# Editing a nanobody against desulfoferrodoxin

The target is desulfoferrodoxin from Sporomusaceae.

Target sequence: MNFYQCEDCGNIAGLITDNGGKLTCCDKQMAKLEANVMEGSKEKHIPVAVKEDDMLKVSVGASPHKMLPEHYTYWVAVTTEDRDEFVYLKPGMVPEATFPYLGKGTVYAYCNVHGLWKSEI

Starting nanobody, numbered sequentially along the chain: QVQLVESGGGLVRPGGSLRLSCAASGSISSNYIMGWYRQAPGKQRELVARIITESDIEYADSVKGRFTISRDNAKNAVYLQMNSLKPEDTAVYYCNARRTSGTVGTYWGQGTQVTVSS

Every structure and every effect on binding described here comes from computation rather than measurement.

## Contacts in CDR2 and CDR3

The first design makes the edit D56->L in the nanobody's CDR2, where the aspartate forms a salt bridge with target K66 and a hydrogen bond to target H71. It ranks worse than its parent, the starting nanobody. No reliable binding pose emerges, plausibly because leucine can make neither polar interaction.

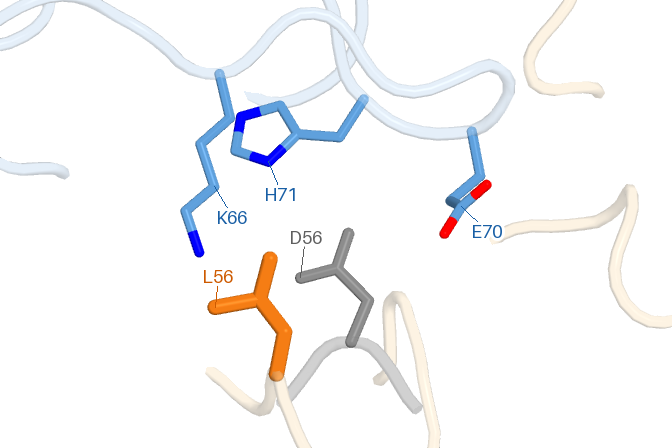
D56->L near target K66, E70 and H71, with the old side chain in gray, the new one in orange and target residues in blue. Only one of the repeated predictions is pictured each time, with dashes for its possible hydrogen bonds; the text follows the consensus of the predictions, so the two can differ.

In CDR3, R99 pairs its charge with target D8 and hydrogen bonds to the backbone of target E7. With R99->Q, the nanobody is predicted to bind worse, and its placement becomes uncertain. Glutamine is shorter and neutral, so it probably suits this acidic loop less well.

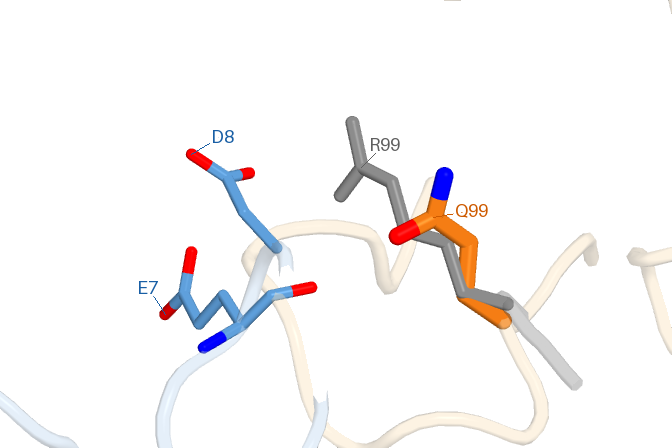
R99->Q, overlaid on the parent's pose, beside target E7 and D8.

D56->T puts a small polar residue in place of the aspartate that contacts target K66 and H71. This design ranks worse, with no dependable pose. Threonine can hydrogen bond but cannot form a salt bridge, which suggests that polarity alone is insufficient here.

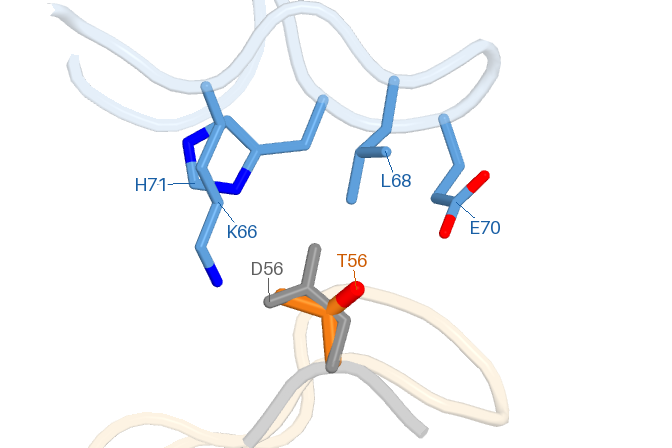
D56->T, overlaid on the parent's pose, with target K66, L68, E70 and H71.

G105 in CDR3 only grazes target E7, and G105->Y gives it a large aromatic side chain. The prediction is for worse binding. The complex is too uncertain to show why, although the ring may lack room or the loop may need glycine's flexibility.

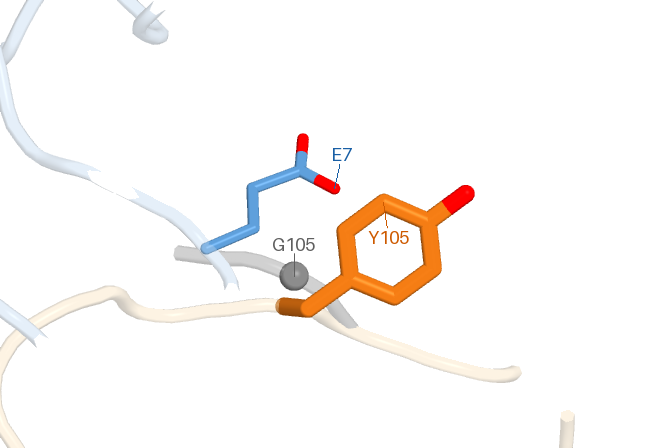
G105->Y, overlaid on the parent's pose, next to target E7.

I52->W enlarges a CDR2 residue that rests against target V113. The design ranks worse and finds no convincing position on the target. Tryptophan is hydrophobic like isoleucine, so its bulk is the likelier problem.

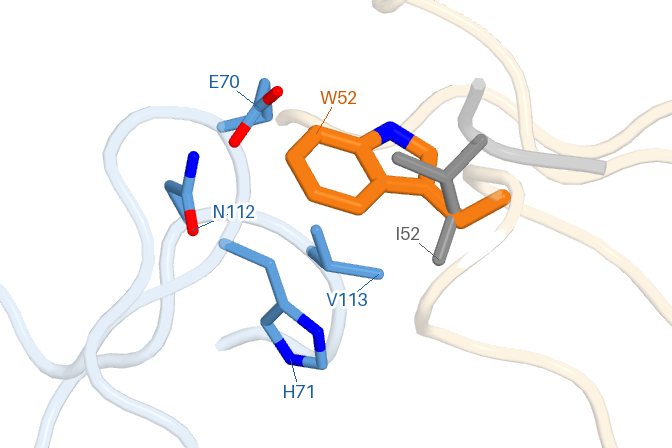
I52->W among target E70, H71, N112 and V113.

R98 in CDR3 donates a hydrogen bond to the backbone of target V113. Making the edit R98->F gives a nanobody predicted to bind worse, without a settled pose. Phenylalanine's side chain has no donor, and losing that bond is a reasonable explanation.

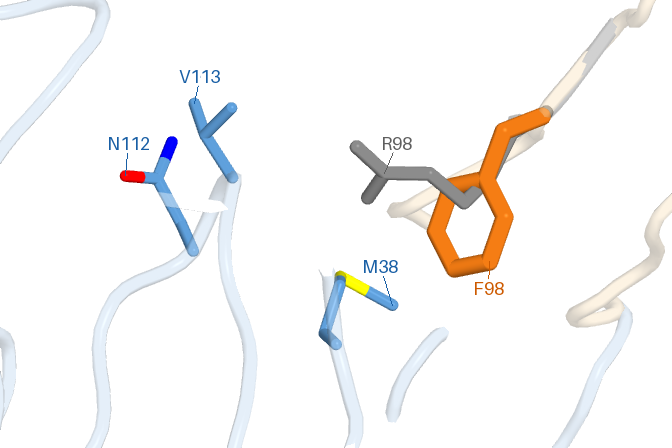
R98->F, overlaid on the parent's pose, with target M38, N112 and V113.

V104->A trims a CDR3 side chain that lies against target Q5, E7 and A31. It ranks worse, and the pose is unresolved. Alanine probably leaves too little surface to fill this patch. The starting nanobody remains the parent.

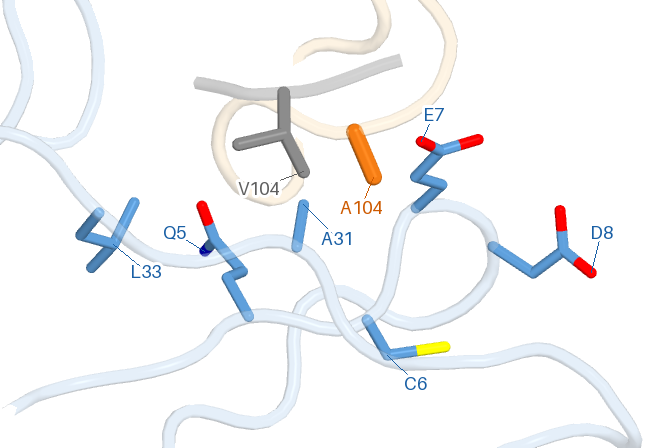
V104->A, overlaid on the parent's pose, with target Q5, C6, E7, D8, A31 and L33.

## The middle of CDR3 and the target's Q5 region

Nanobody G102 makes only glancing contact with target Q5, Y110 and N112. The edit G102->N ranks far better, and this design becomes the parent. The asparagine hydrogen bonds to the backbone of target C6 and E7 and sits against G10. Elsewhere, the backbone of nanobody S101 gains a hydrogen bond to target Q5, and nanobody R50 gains one to the backbone of target E39. A short amide is well suited to exposed backbone groups, and anchoring CDR3 this way may help the rest of the interface settle.

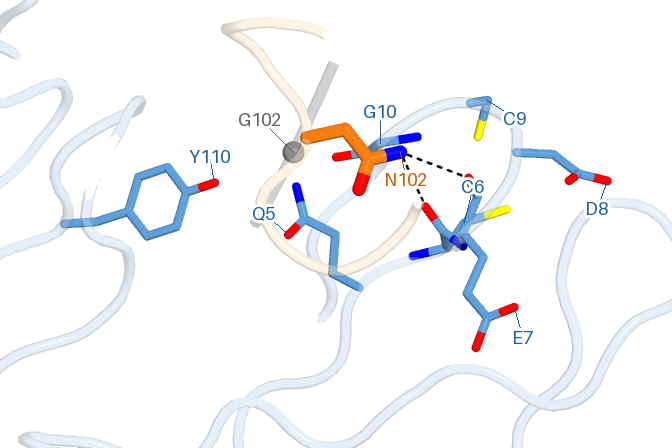
G102->N with target Q5, C6, E7, D8, C9, G10 and Y110.

Its neighbour T103 hydrogen bonds to target Q5 through both backbone and side chain, and contacts Y110 and G115. T103->V, which exchanges the hydroxyl for a methyl group, ranks about the same and is not carried forward. Valine keeps the backbone bond and the packing, giving up only the side-chain bond. The hydroxyl therefore seems dispensable when the shape is preserved.

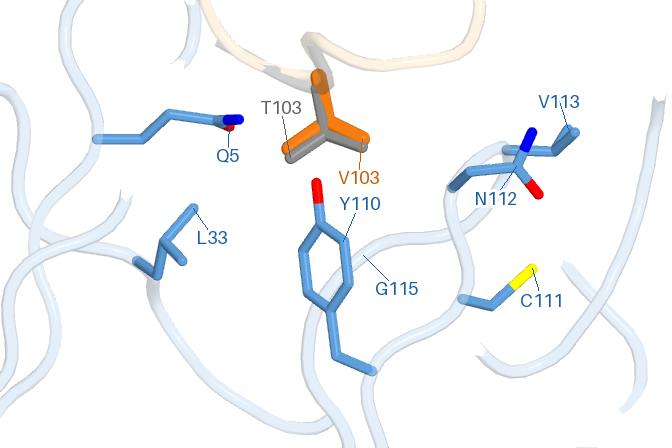
T103->V with target Q5, L33, Y110, C111, N112, V113 and G115.

T103->L places a longer side chain at the same contact with target Q5, Y110 and G115. Predicted binding is far worse, and no trustworthy pose is found. Since valine is tolerated, the likely cause is leucine's extra length or different branching rather than its hydrophobicity.

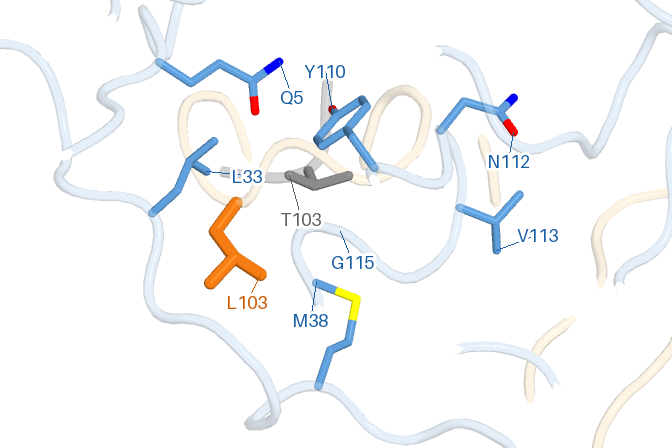
T103->L, overlaid on the parent's pose, with target Q5, L33, M38, Y110, N112, V113 and G115.

## Around target H71, N112 and V113

In the current parent, D56 lies against target K66, forms the salt bridge with it and hydrogen bonds to H71. The design carrying D56->Y ranks worse. Tyrosine still hydrogen bonds to H71 and also leans on it, but the contact with K66 is gone. Leucine, threonine and tyrosine all lack a negative charge, which points to the salt bridge as the important feature.

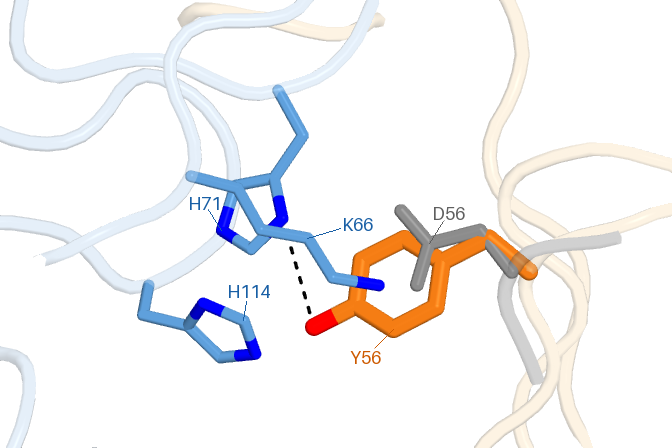
D56->Y beside target K66, H71 and H114.

T100->S removes a methyl group from a CDR3 residue whose backbone hydrogen bonds to target N112. The result is predicted to bind better and takes over as the parent. Serine now bonds to N112 through its side chain, and nanobody S101 comes to rest against N112 as well. The smaller residue may let this stretch of the loop fit more closely.

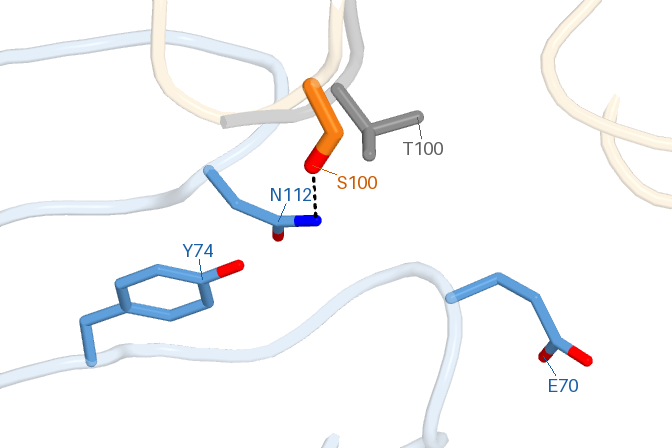
T100->S with target E70, Y74 and N112.

I52->V shortens the CDR2 side chain that meets target V113. This design ranks better, so the edit is carried forward. Valine touches the same residue, and the contacts themselves do not explain the gain. Taken with the tryptophan result, it suggests a site that prefers a compact hydrophobic group.

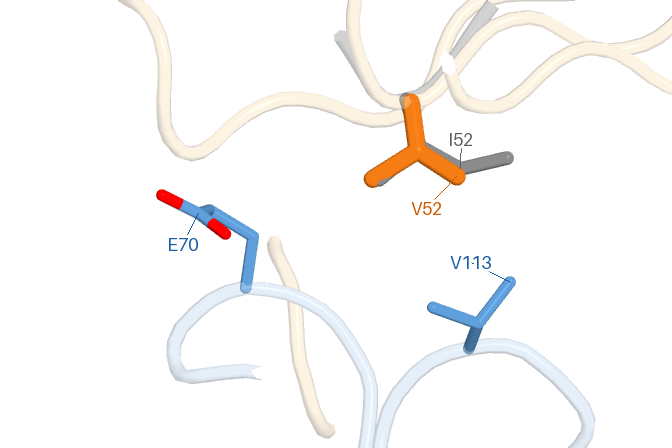
I52->V beside target E70 and V113.

The next design combines M34->L in CDR1 with R98->Y in CDR3. M34 has no consistent contact with the target, while R98 hydrogen bonds to the backbone of target V113. Together the edits rank better, and both enter the parent.

L34 also makes no lasting target contact. Y98 keeps the bond to V113 and adds packing against it. The backbone of framework residue L47 gains a hydrogen bond to target E39, and nanobody V52 now reaches target E70. Meanwhile, nanobody R50 loses a salt bridge with E39, and T103 loses its side-chain bond to Q5. Tyrosine has the donor that phenylalanine lacks, which could reconcile the results at position 98. However, the parents differ and neither edit is tested alone, so the gain belongs to the pair.

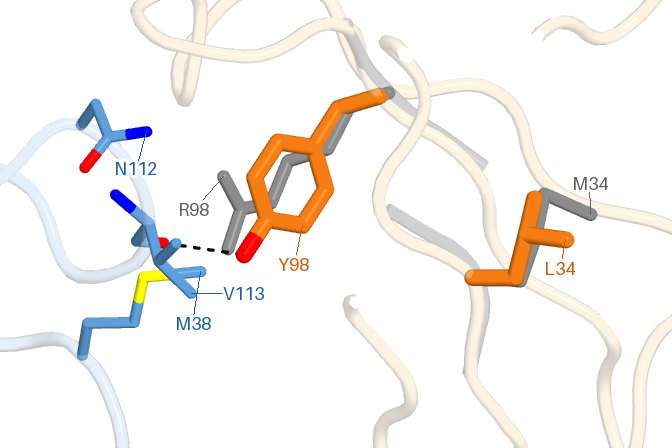
R98->Y, made together with M34->L, with target M38, N112 and V113.

## Target H114 and the surrounding surface

E58 in CDR2 lies against target H114 and hydrogen bonds to it. E58->Q keeps nearly the same shape while removing the charge. It ranks far worse, and the nanobody can no longer be placed with confidence. So large an effect from so small an edit suggests that the carboxylate itself matters.

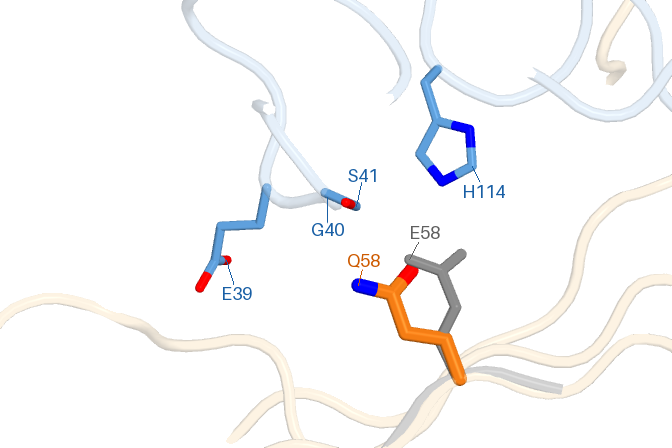
E58->Q, overlaid on the parent's pose, with target E39, G40, S41 and H114.

Nanobody S101 contacts target Y74 and N112, hydrogen bonds to Y110 through its side chain, and bonds to Q5 and N112 through its backbone. S101->G leaves predicted binding about the same, and the parent is retained. Glycine loses the side-chain packing, but its backbone keeps the bonds to Q5 and N112 and takes over the one to Y110. Nanobody T103 also gains contact with target G115. The main chain appears able to do most of this position's work.

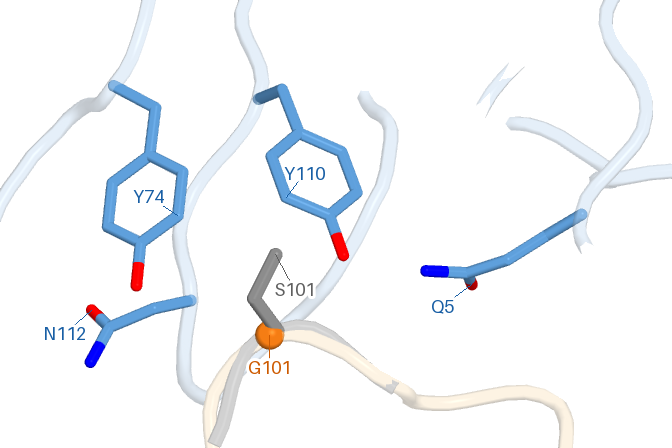
S101->G with target Q5, Y74, Y110 and N112.

E58->S replaces the glutamate at target H114 with a short hydroxyl side chain. The design is predicted to bind far worse and yields no credible pose. Serine has neither the charge nor the reach of glutamate, and the glutamine result suggests that reach alone would not be enough.

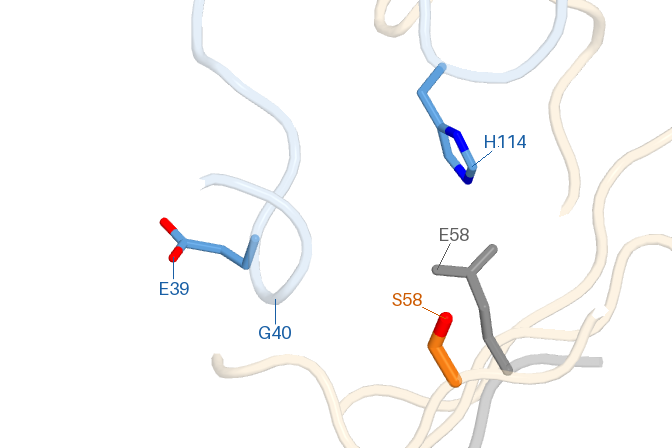
E58->S near target E39, G40 and H114.

E58->H offers target H114 an imidazole ring in place of the hydrogen-bonding glutamate. This too ranks far worse, with the pose left in doubt. Glutamine, serine and histidine can all form hydrogen bonds, so the missing negative charge is the simplest shared explanation.

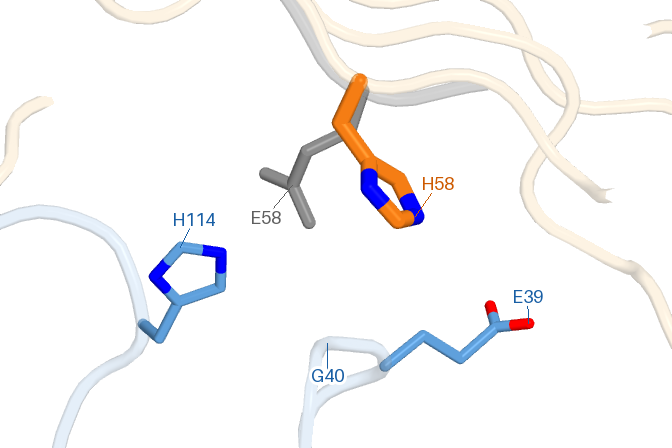
E58->H, overlaid on the parent's pose, with target E39, G40 and H114.

Another design pairs I33->F in CDR1 with T103->L in CDR3. In the parent, I33 touches target V113 and T103 now lies against target M38. The pair ranks far worse and gives no well-defined complex. T103->L alone ranks far worse in an earlier parent and could account for this, so the effect of I33->F is unknown.

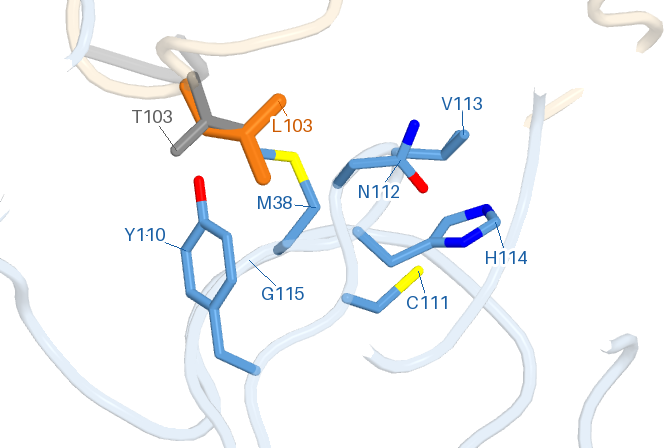
T103->L, from the design that also carries I33->F, with target M38, Y110, C111, N112, V113, H114 and G115.

## The interface as a whole

The best design carries M34->L, I52->V, R98->Y, T100->S and G102->N. It ranks far better than the starting nanobody, and its interface is predicted with confidence.

Final sequence: QVQLVESGGGLVRPGGSLRLSCAASGSISSNYILGWYRQAPGKQRELVARIVTESDIEYADSVKGRFTISRDNAKNAVYLQMNSLKPEDTAVYYCNAYRSSNTVGTYWGQGTQVTVSS

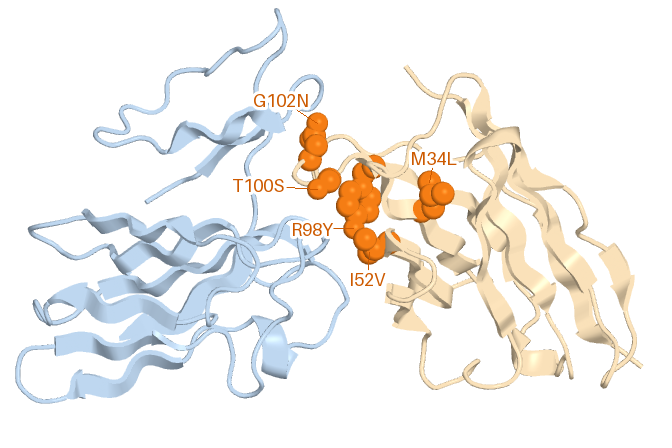
The final complex, with the target in pale blue, the nanobody in pale orange and the side chains that differ from the start as orange spheres.

The predictions favor acidic side chains in CDR2, with E58 against target H114 and D56 paired with target K66 and H71. Around target V113, they favor a compact hydrophobic residue at nanobody position 52 and a hydrogen-bond donor at 98. Tyrosine fills that role in the best design, alongside L34. Nanobody I33 completes this patch, while L47 and R50 meet the target's loop at E39.

In CDR3, the predictions favor arginine at 99 by the target's acidic loop, serine at 100 against target N112, and asparagine at 102 reaching the target's backbone around E7. Position 101 accepts serine or glycine, 103 accepts threonine or valine, and 104 does better with valine than alanine. They argue against removing the charge at 56, 99 or especially 58, against phenylalanine at 98, and against added bulk at 52, 103 or 105.